Q: The target is a polyketide cyclase/dehydrase, with this sequence: MAYTLAPTDESFLEAAPKRFQETFAIPRPAADVWAELTADNTLSWCRALGGQGATWTSPRPFGVGTTRKVKVLRGLLALDERYIVWEEGRRKAFVGVRSNLPLLKRVAEDYLVEPDGESACRFTWTVGVEPTAVGRPGSPLNAAIFASLFKDTRRHYGIG

The starting minibinder is: NFRDMAREIRAGAKAILALANAENSERTQLYKSEAQEEVSALIDDLIEDVRDRERRRDRDRDDRRRDRRRR

Folding the sequences together gives this model.
């Protein structure tokens, strides 16, 4: 990957110029949803990421410093990710580190899973993006990608 | 209006494809006809997903407007 993103920390999730967020009320225990979000085939239900979903690129056990790679739209867009927050069973957040195209200055995502009784939970997915000048024309496509990821997640969990 | 949103998404995709062509003409296989067809189908899926989000937002806005009128 030829392009290194700017250094980014957790505060970017609130400061990002473009933010996308959805909360999923899921009729499954929080532990089950967390297991799928940390599985080898995580996000394999998202059409934009292909059948493999996201690919973990560092060994277990996972935590702060864990790395992951995503390929979007058959690899048209690729991103190396590094986790900077990890609260096992509850919350993880990553920042983008490298990409194949100079479209993003910063990107971060936060995954929060909160129990709602023993058989349900709420999963909140937050995305923050700051495009480069070159990447600004692609902003509608970025928004569409996240709309698709959220829709496929709703379909995966049977909630709409 | 949704037609304008769809046009903007397609324009963004075209711009990104042009950039990918300039950066790596041999490595990505994005220019082969099969890959282009698959990416195009995925773009169509993304556009429909935006349409669904906009329909959901309209429903939510209407519900909030009705709630305010009852106060």
């Amino acid at each position: 990957m030829a392009y290194t993103l700017a250094p980014t920390d957790e505060s970017f999730l609130e400061a990002a110029p473009k933010r996308f967020q959805e909360t999923f009320a899921i009729p499954r225990p929080a532990a089950d949803v967390w297991a799928e979000l940390t599985a080898d085939n995580t996000l394999s239900w998202c059409r934009a990421l292909g059948g493999q979903g996201a690919t973990w690129t560092s060994p277990r056990p996972f935590g702060v410093g864990t790395t992951r790679k995503v390929k979007v739209l058959r690899g048209l867009l690729a991103l190396d990710e590094r986790y900077i927050v990890w609260e096992e069973g509850r919350r993880k957040a990553f920042v983008g580190v490298r990409s194949n195209l100079p479209l993003l200055k910063r990107v971060a995502e936060d995954y929060l899973v909160e129990p709602d009784g023993e058989s349900a939970c709420r999963f909140t997915w937050t995305v923050g993006v700051e495009p480069t000048a070159v990447g600004r024309p692609g902003s509608p496509l970025n928004a569409a990608i996240f709309a698709s990821l959220f829709k496929d997640t709703r379909r995966h969990y049977g909630i709409g | 209006n949704f037609r304008d949103m769809a046009r903007e998404i397609r324009a963004g995709a075209k711009a990104i494809l042009a950039l990918a062509n300039a950066e790596n003409s041999e490595r990505t296989q994005l220019y082969k006809s099969e890959a282009q067809e698959e990416v195009s189908a995925l773009i169509d899926d993304l556009i429909e997903d935006v349409r669904d989000r906009e329909r959901r937002r309209d429903r939510d806005r209407d519900d909030r407007r009705r709630d305010r009128r009852r106060r």

All structures and outcomes here are computational predictions, plausible but not verified by measurement.

What does the binder mutation R56→Y do?

A: It ranks worse than the starting design, our first reference. On binder helix 2, R56 forms a salt bridge with target E22 and lies against target R154, despite their shared charge. Tyrosine keeps no steady contact, although binder R53 takes over the bridge.

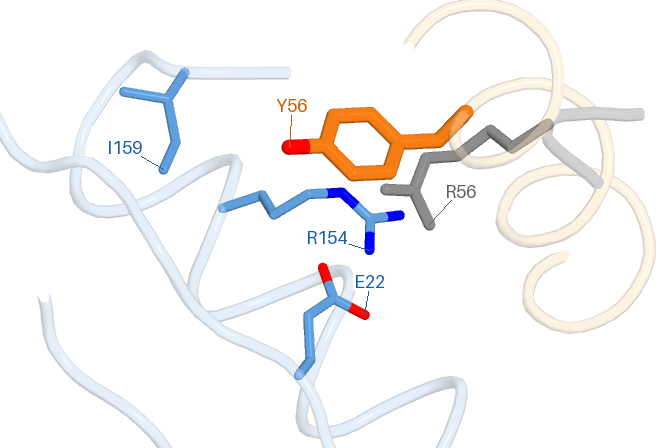
R56→Y near target E22, R154 and I159, with the old side chain gray, the new one orange and target residues blue. Dashes in these pictures mark polar contacts in a single prediction; the text counts only contacts that most of the models share.

Q: What about A20→V, on binder helix 1?

A: This is predicted to be deleterious. Alanine rests against target L101, and valine also reaches target L76. However, binder L19, D52 and R56 lose contacts with target P102, K151 and E22, respectively, so the extra bulk may shift the binder.

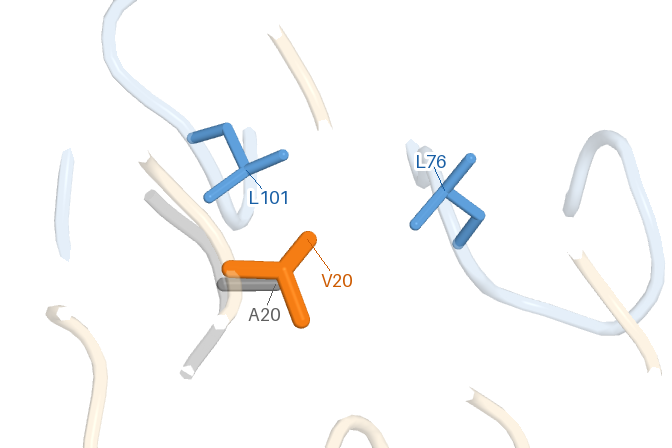
A20→V beside target L76 and L101.

Q: And A20→I?

A: The mutant ranks far worse. The model cannot place it on the target with confidence, which suggests that a large branched side chain fits poorly where alanine meets target L101.

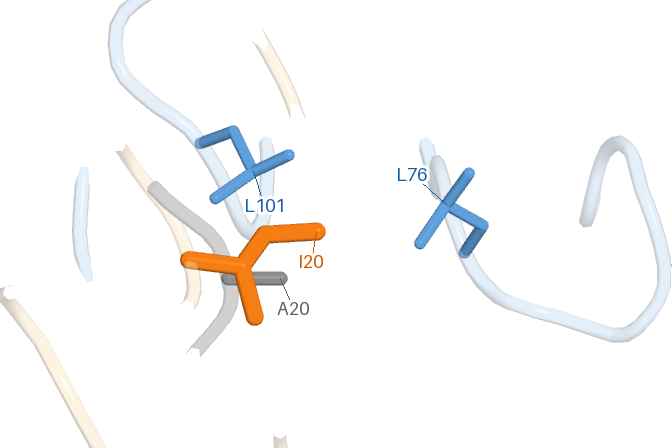
A20→I with target L76 and L101.

Q: How does R56→E fare?

A: It ranks worse. Glutamate turns the like-charge pairing with target R154 into a salt bridge, and binder R53 picks up target E22. Yet R53 also comes close to the positive R154, and binder I43 leaves target L73. Matching one pair of charges does not ensure an overall gain.

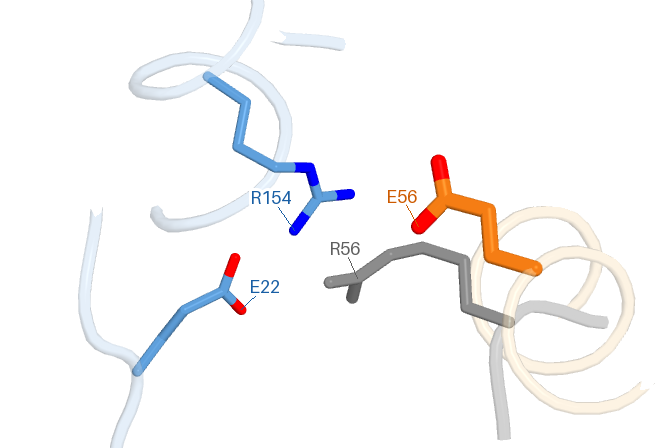
R56→E near target E22 and R154.

Q: What happens with L19→N?

A: It is predicted to be strongly deleterious. From binder helix 1, leucine covers a hydrophobic patch formed by target P102, L103 and V134. The polar asparagine only grazes it, probably giving up useful nonpolar burial.

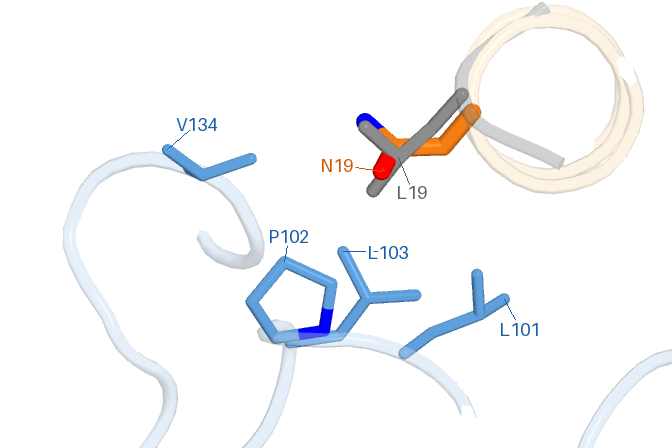
L19→N with target L101, P102, L103 and V134.

Q: And L42→Q, on binder helix 2?

A: This mutant ranks better and becomes the reference. Glutamine lies against target L73 as leucine does, while salt bridges from binder D45 to target R47 and binder R56 to target E22 disappear. The contacts do not explain the gain, though a polar side chain may suit a partly exposed site.

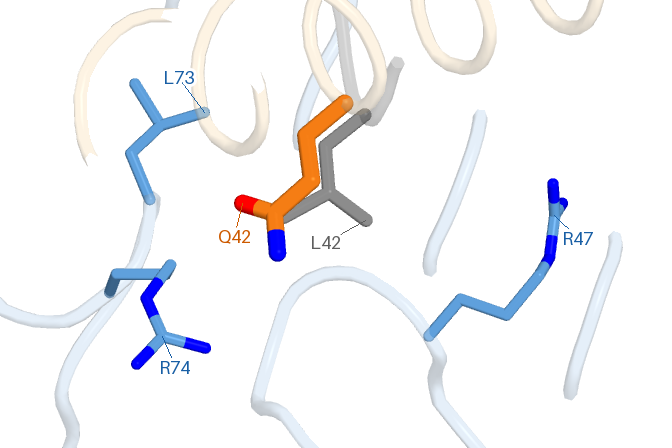
L42→Q among target R47, L73 and R74.

Q: What does R56→W do?

A: The prediction is strongly deleterious. In this reference, R56 lies against target R154 without bridging to target E22. Tryptophan keeps that packing and removes the like charge, so the contacts leave the drop unexplained.

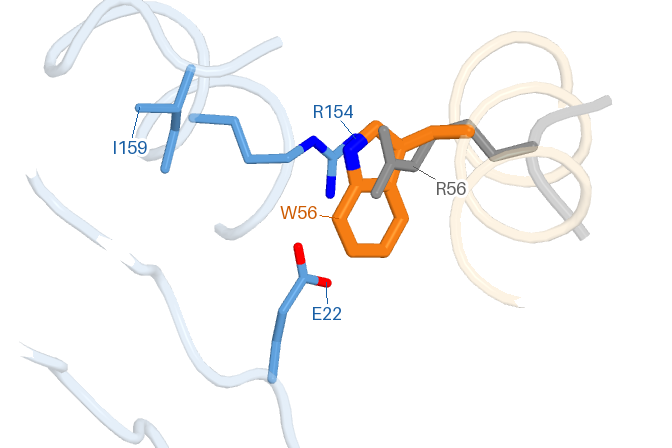
R56→W near target E22, R154 and I159.

Q: And R56→K?

A: It ranks far worse. Lysine retains the positive charge and still meets target R154. Charge alone therefore seems insufficient, and arginine's length or flat guanidinium group may matter.

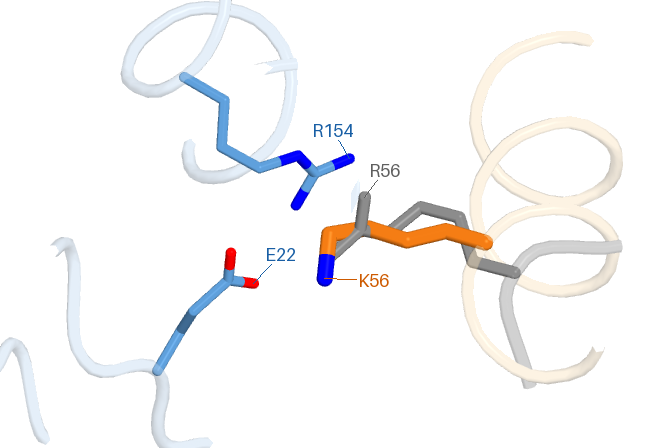
R56→K with target E22 and R154.

Q: What comes of I9→K, on binder helix 1?

A: It is predicted to be highly deleterious. Isoleucine sits against P140, L141 and A144, a nonpolar face of a target helix. With lysine, no reliable binding arrangement emerges, plausibly because a long, charged side chain suits that face poorly.

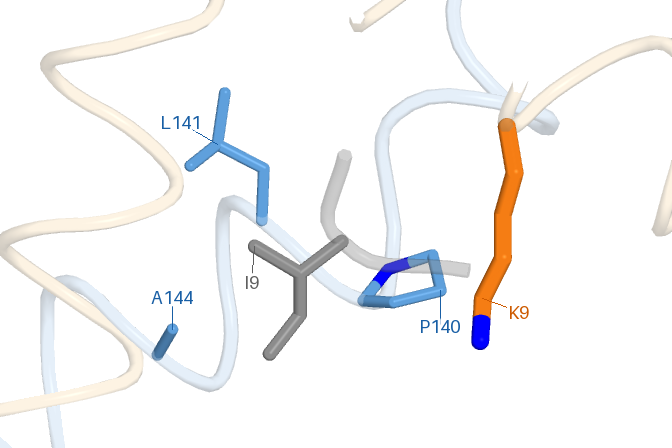
I9→K laid onto the earlier design's pose, with target P140, L141 and A144.

Q: How about I9→M?

A: This also ranks far worse, and the binder's placement is again uncertain. Methionine is hydrophobic, so lysine's charge cannot be the whole story. Target P140, L141 and A144 appear to favor isoleucine's compact, branched shape.

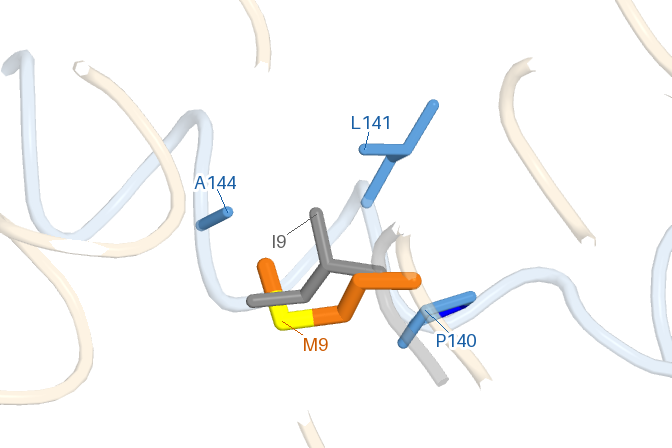
I9→M beside target P140, L141 and A144.

Q: What does I16→V do?

A: It is predicted to be beneficial, and the new reference carries it along with Q42. Valine, on binder helix 1, keeps isoleucine's contacts with target L76 and L103 and adds target L141. Binder A13 also reaches L141, binder L46 replaces I43 against target L73, and binder R56 regains its bridge to target E22. Removing a carbon may let the helix settle more snugly.

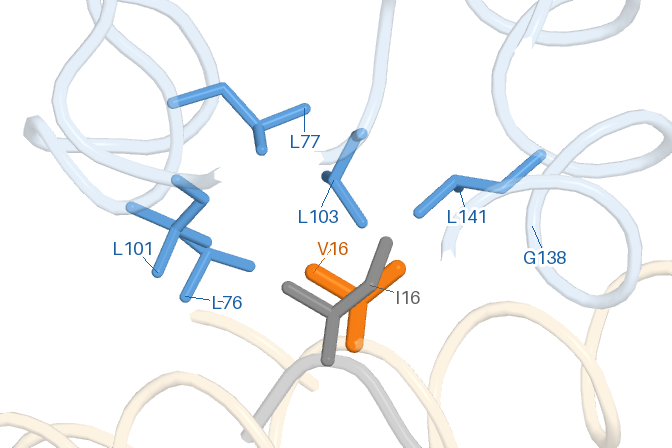
I16→V among target L76, L77, L101, L103, G138 and L141.

Q: And E8→F?

A: The mutant ranks far worse. Both side chains touch target P140 from binder helix 1. Binder V16 gains target L77 and binder I43 returns to target L73, but binder I9 and A13 lose target L141, and V16 loses target L103. The ring may tilt the helix off its hydrophobic seat.

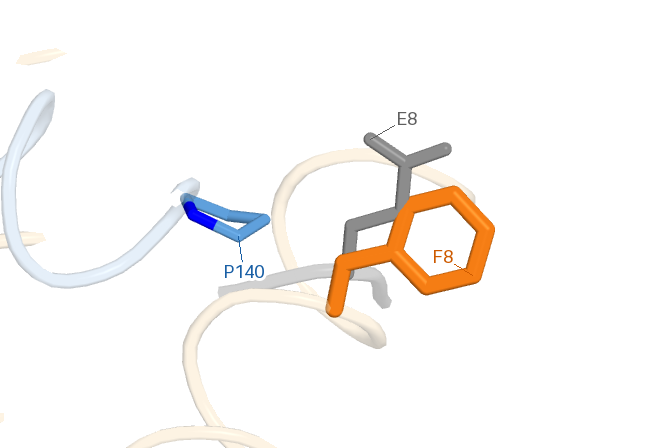
E8→F next to target P140.

Q: What is the outcome of G12→V?

A: A strongly deleterious effect is predicted. This glycine in binder helix 1 only skims target P137, G138 and L141, and with valine the model finds no dependable fit. The apparent gap is probably clearance that the helices need to approach each other.

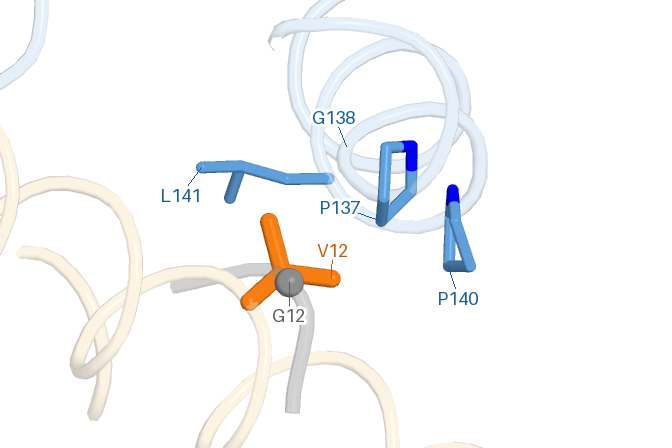
G12→V with target P137, G138, P140 and L141.

Q: What about A35→F?

A: It ranks better and joins V16 and Q42 in the reference. Alanine, on binder helix 2, has no lasting contact, whereas phenylalanine reaches target R74 and L76. An aromatic ring suits both arginine's long side chain and leucine's nonpolar surface, which likely outweighs losing the bridge from binder R56 to target E22.

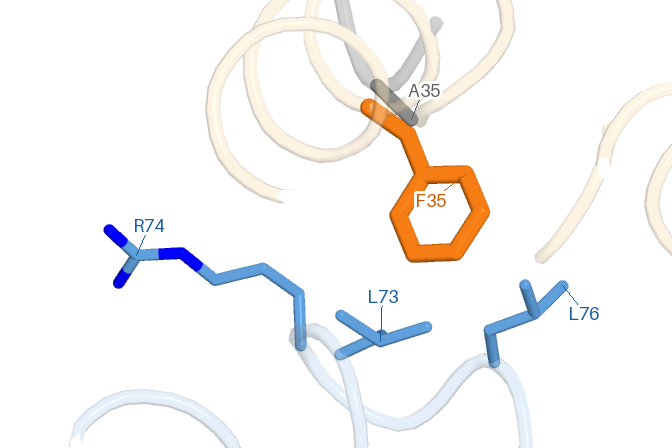
A35→F beside target L73, R74 and L76.

Q: How does R56→Y fare in this background?

A: It ranks far worse. Tyrosine gives up arginine's contact with target R154 and finds no steady partner. This time binder R53 gains no bridge to target E22, which might contribute to the larger drop.

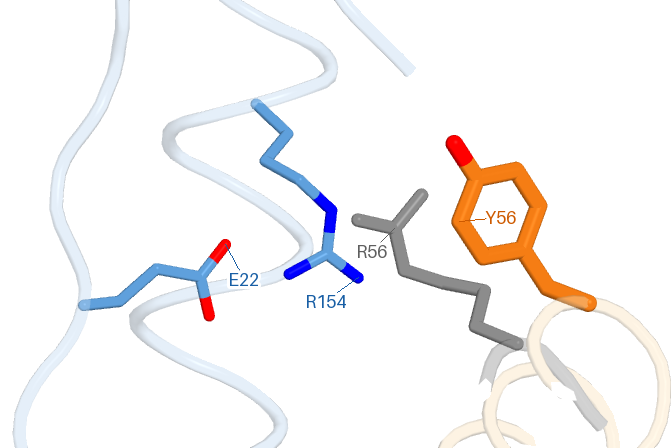
R56→Y near target E22 and R154.

Q: And L19→I?

A: This is predicted to be about neutral, so the reference keeps leucine. Leucine here touches target L101, P102 and L103, and isoleucine retains P102 and L103. Together with the asparagine mutant, this suggests that hydrophobic coverage matters more than exact branching.

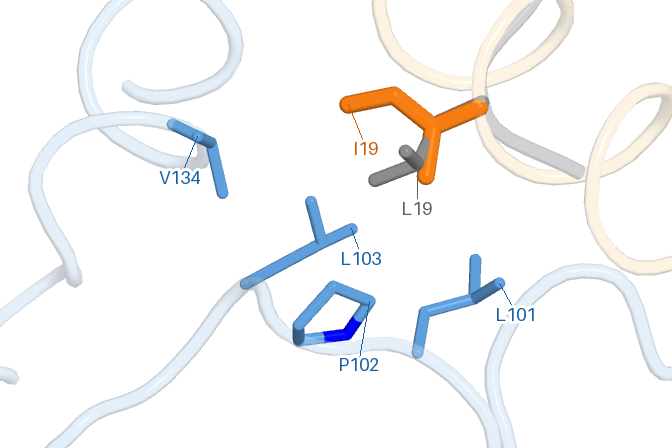
L19→I with target L101, P102, L103 and V134.

Q: What does A20→M do?

A: It ranks worse. Methionine keeps target L101 and adds target L76, but binder L19 loses target L103. As with valine, a larger residue seems to gain its contact at a neighbor's expense.

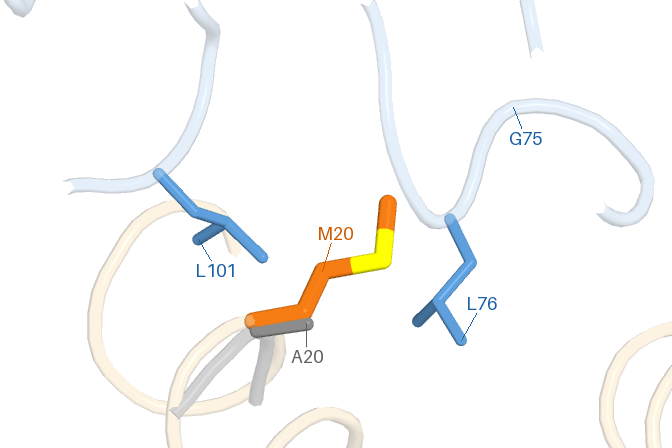
A20→M among target G75, L76 and L101.

Q: Which design is best overall?

A: The one carrying I16→V + A35→F + L42→Q, which ranks far better than the start and has a confidently predicted interface. Its sequence is: NFRDMAREIRAGAKAVLALANAENSERTQLYKSEFQEEVSAQIDDLIEDVRDRERRRDRDRDDRRRDRRRR

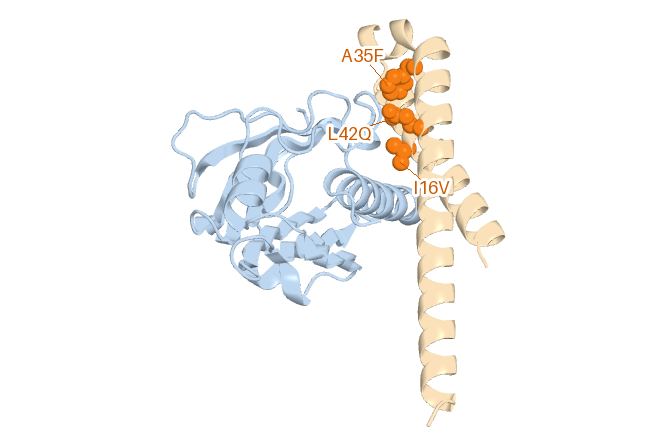
The final complex, with the target pale blue, the binder pale orange and side chains that differ from the start as orange spheres.

Q: What does this target want from a binder?

A: The predictions favor a closely fitted, largely nonpolar face on binder helix 1. That means isoleucine at 9 against target P140, L141 and A144, valine at 16 among target L76, L103 and L141, and leucine or isoleucine at 19 over target P102 and L103. Binder positions 12 and 20 do best staying small, as glycine and alanine.

On helix 2, they favor phenylalanine at 35 against target R74 and L76, glutamine at 42 beside target L73, and arginine at 56, which outranks every replacement tried. Binder L46 adds hydrophobic packing, while binder E38, D49 and D52 complement the target's positive R74, R47 and K151, though no mutant tests these positions.

The changes to avoid are added bulk at binder positions 12 and 20, a phenylalanine at 8, long flexible side chains at 9 and a small polar residue at 19. A new contact or salt bridge is best judged by what happens to the rest of the modelled interface.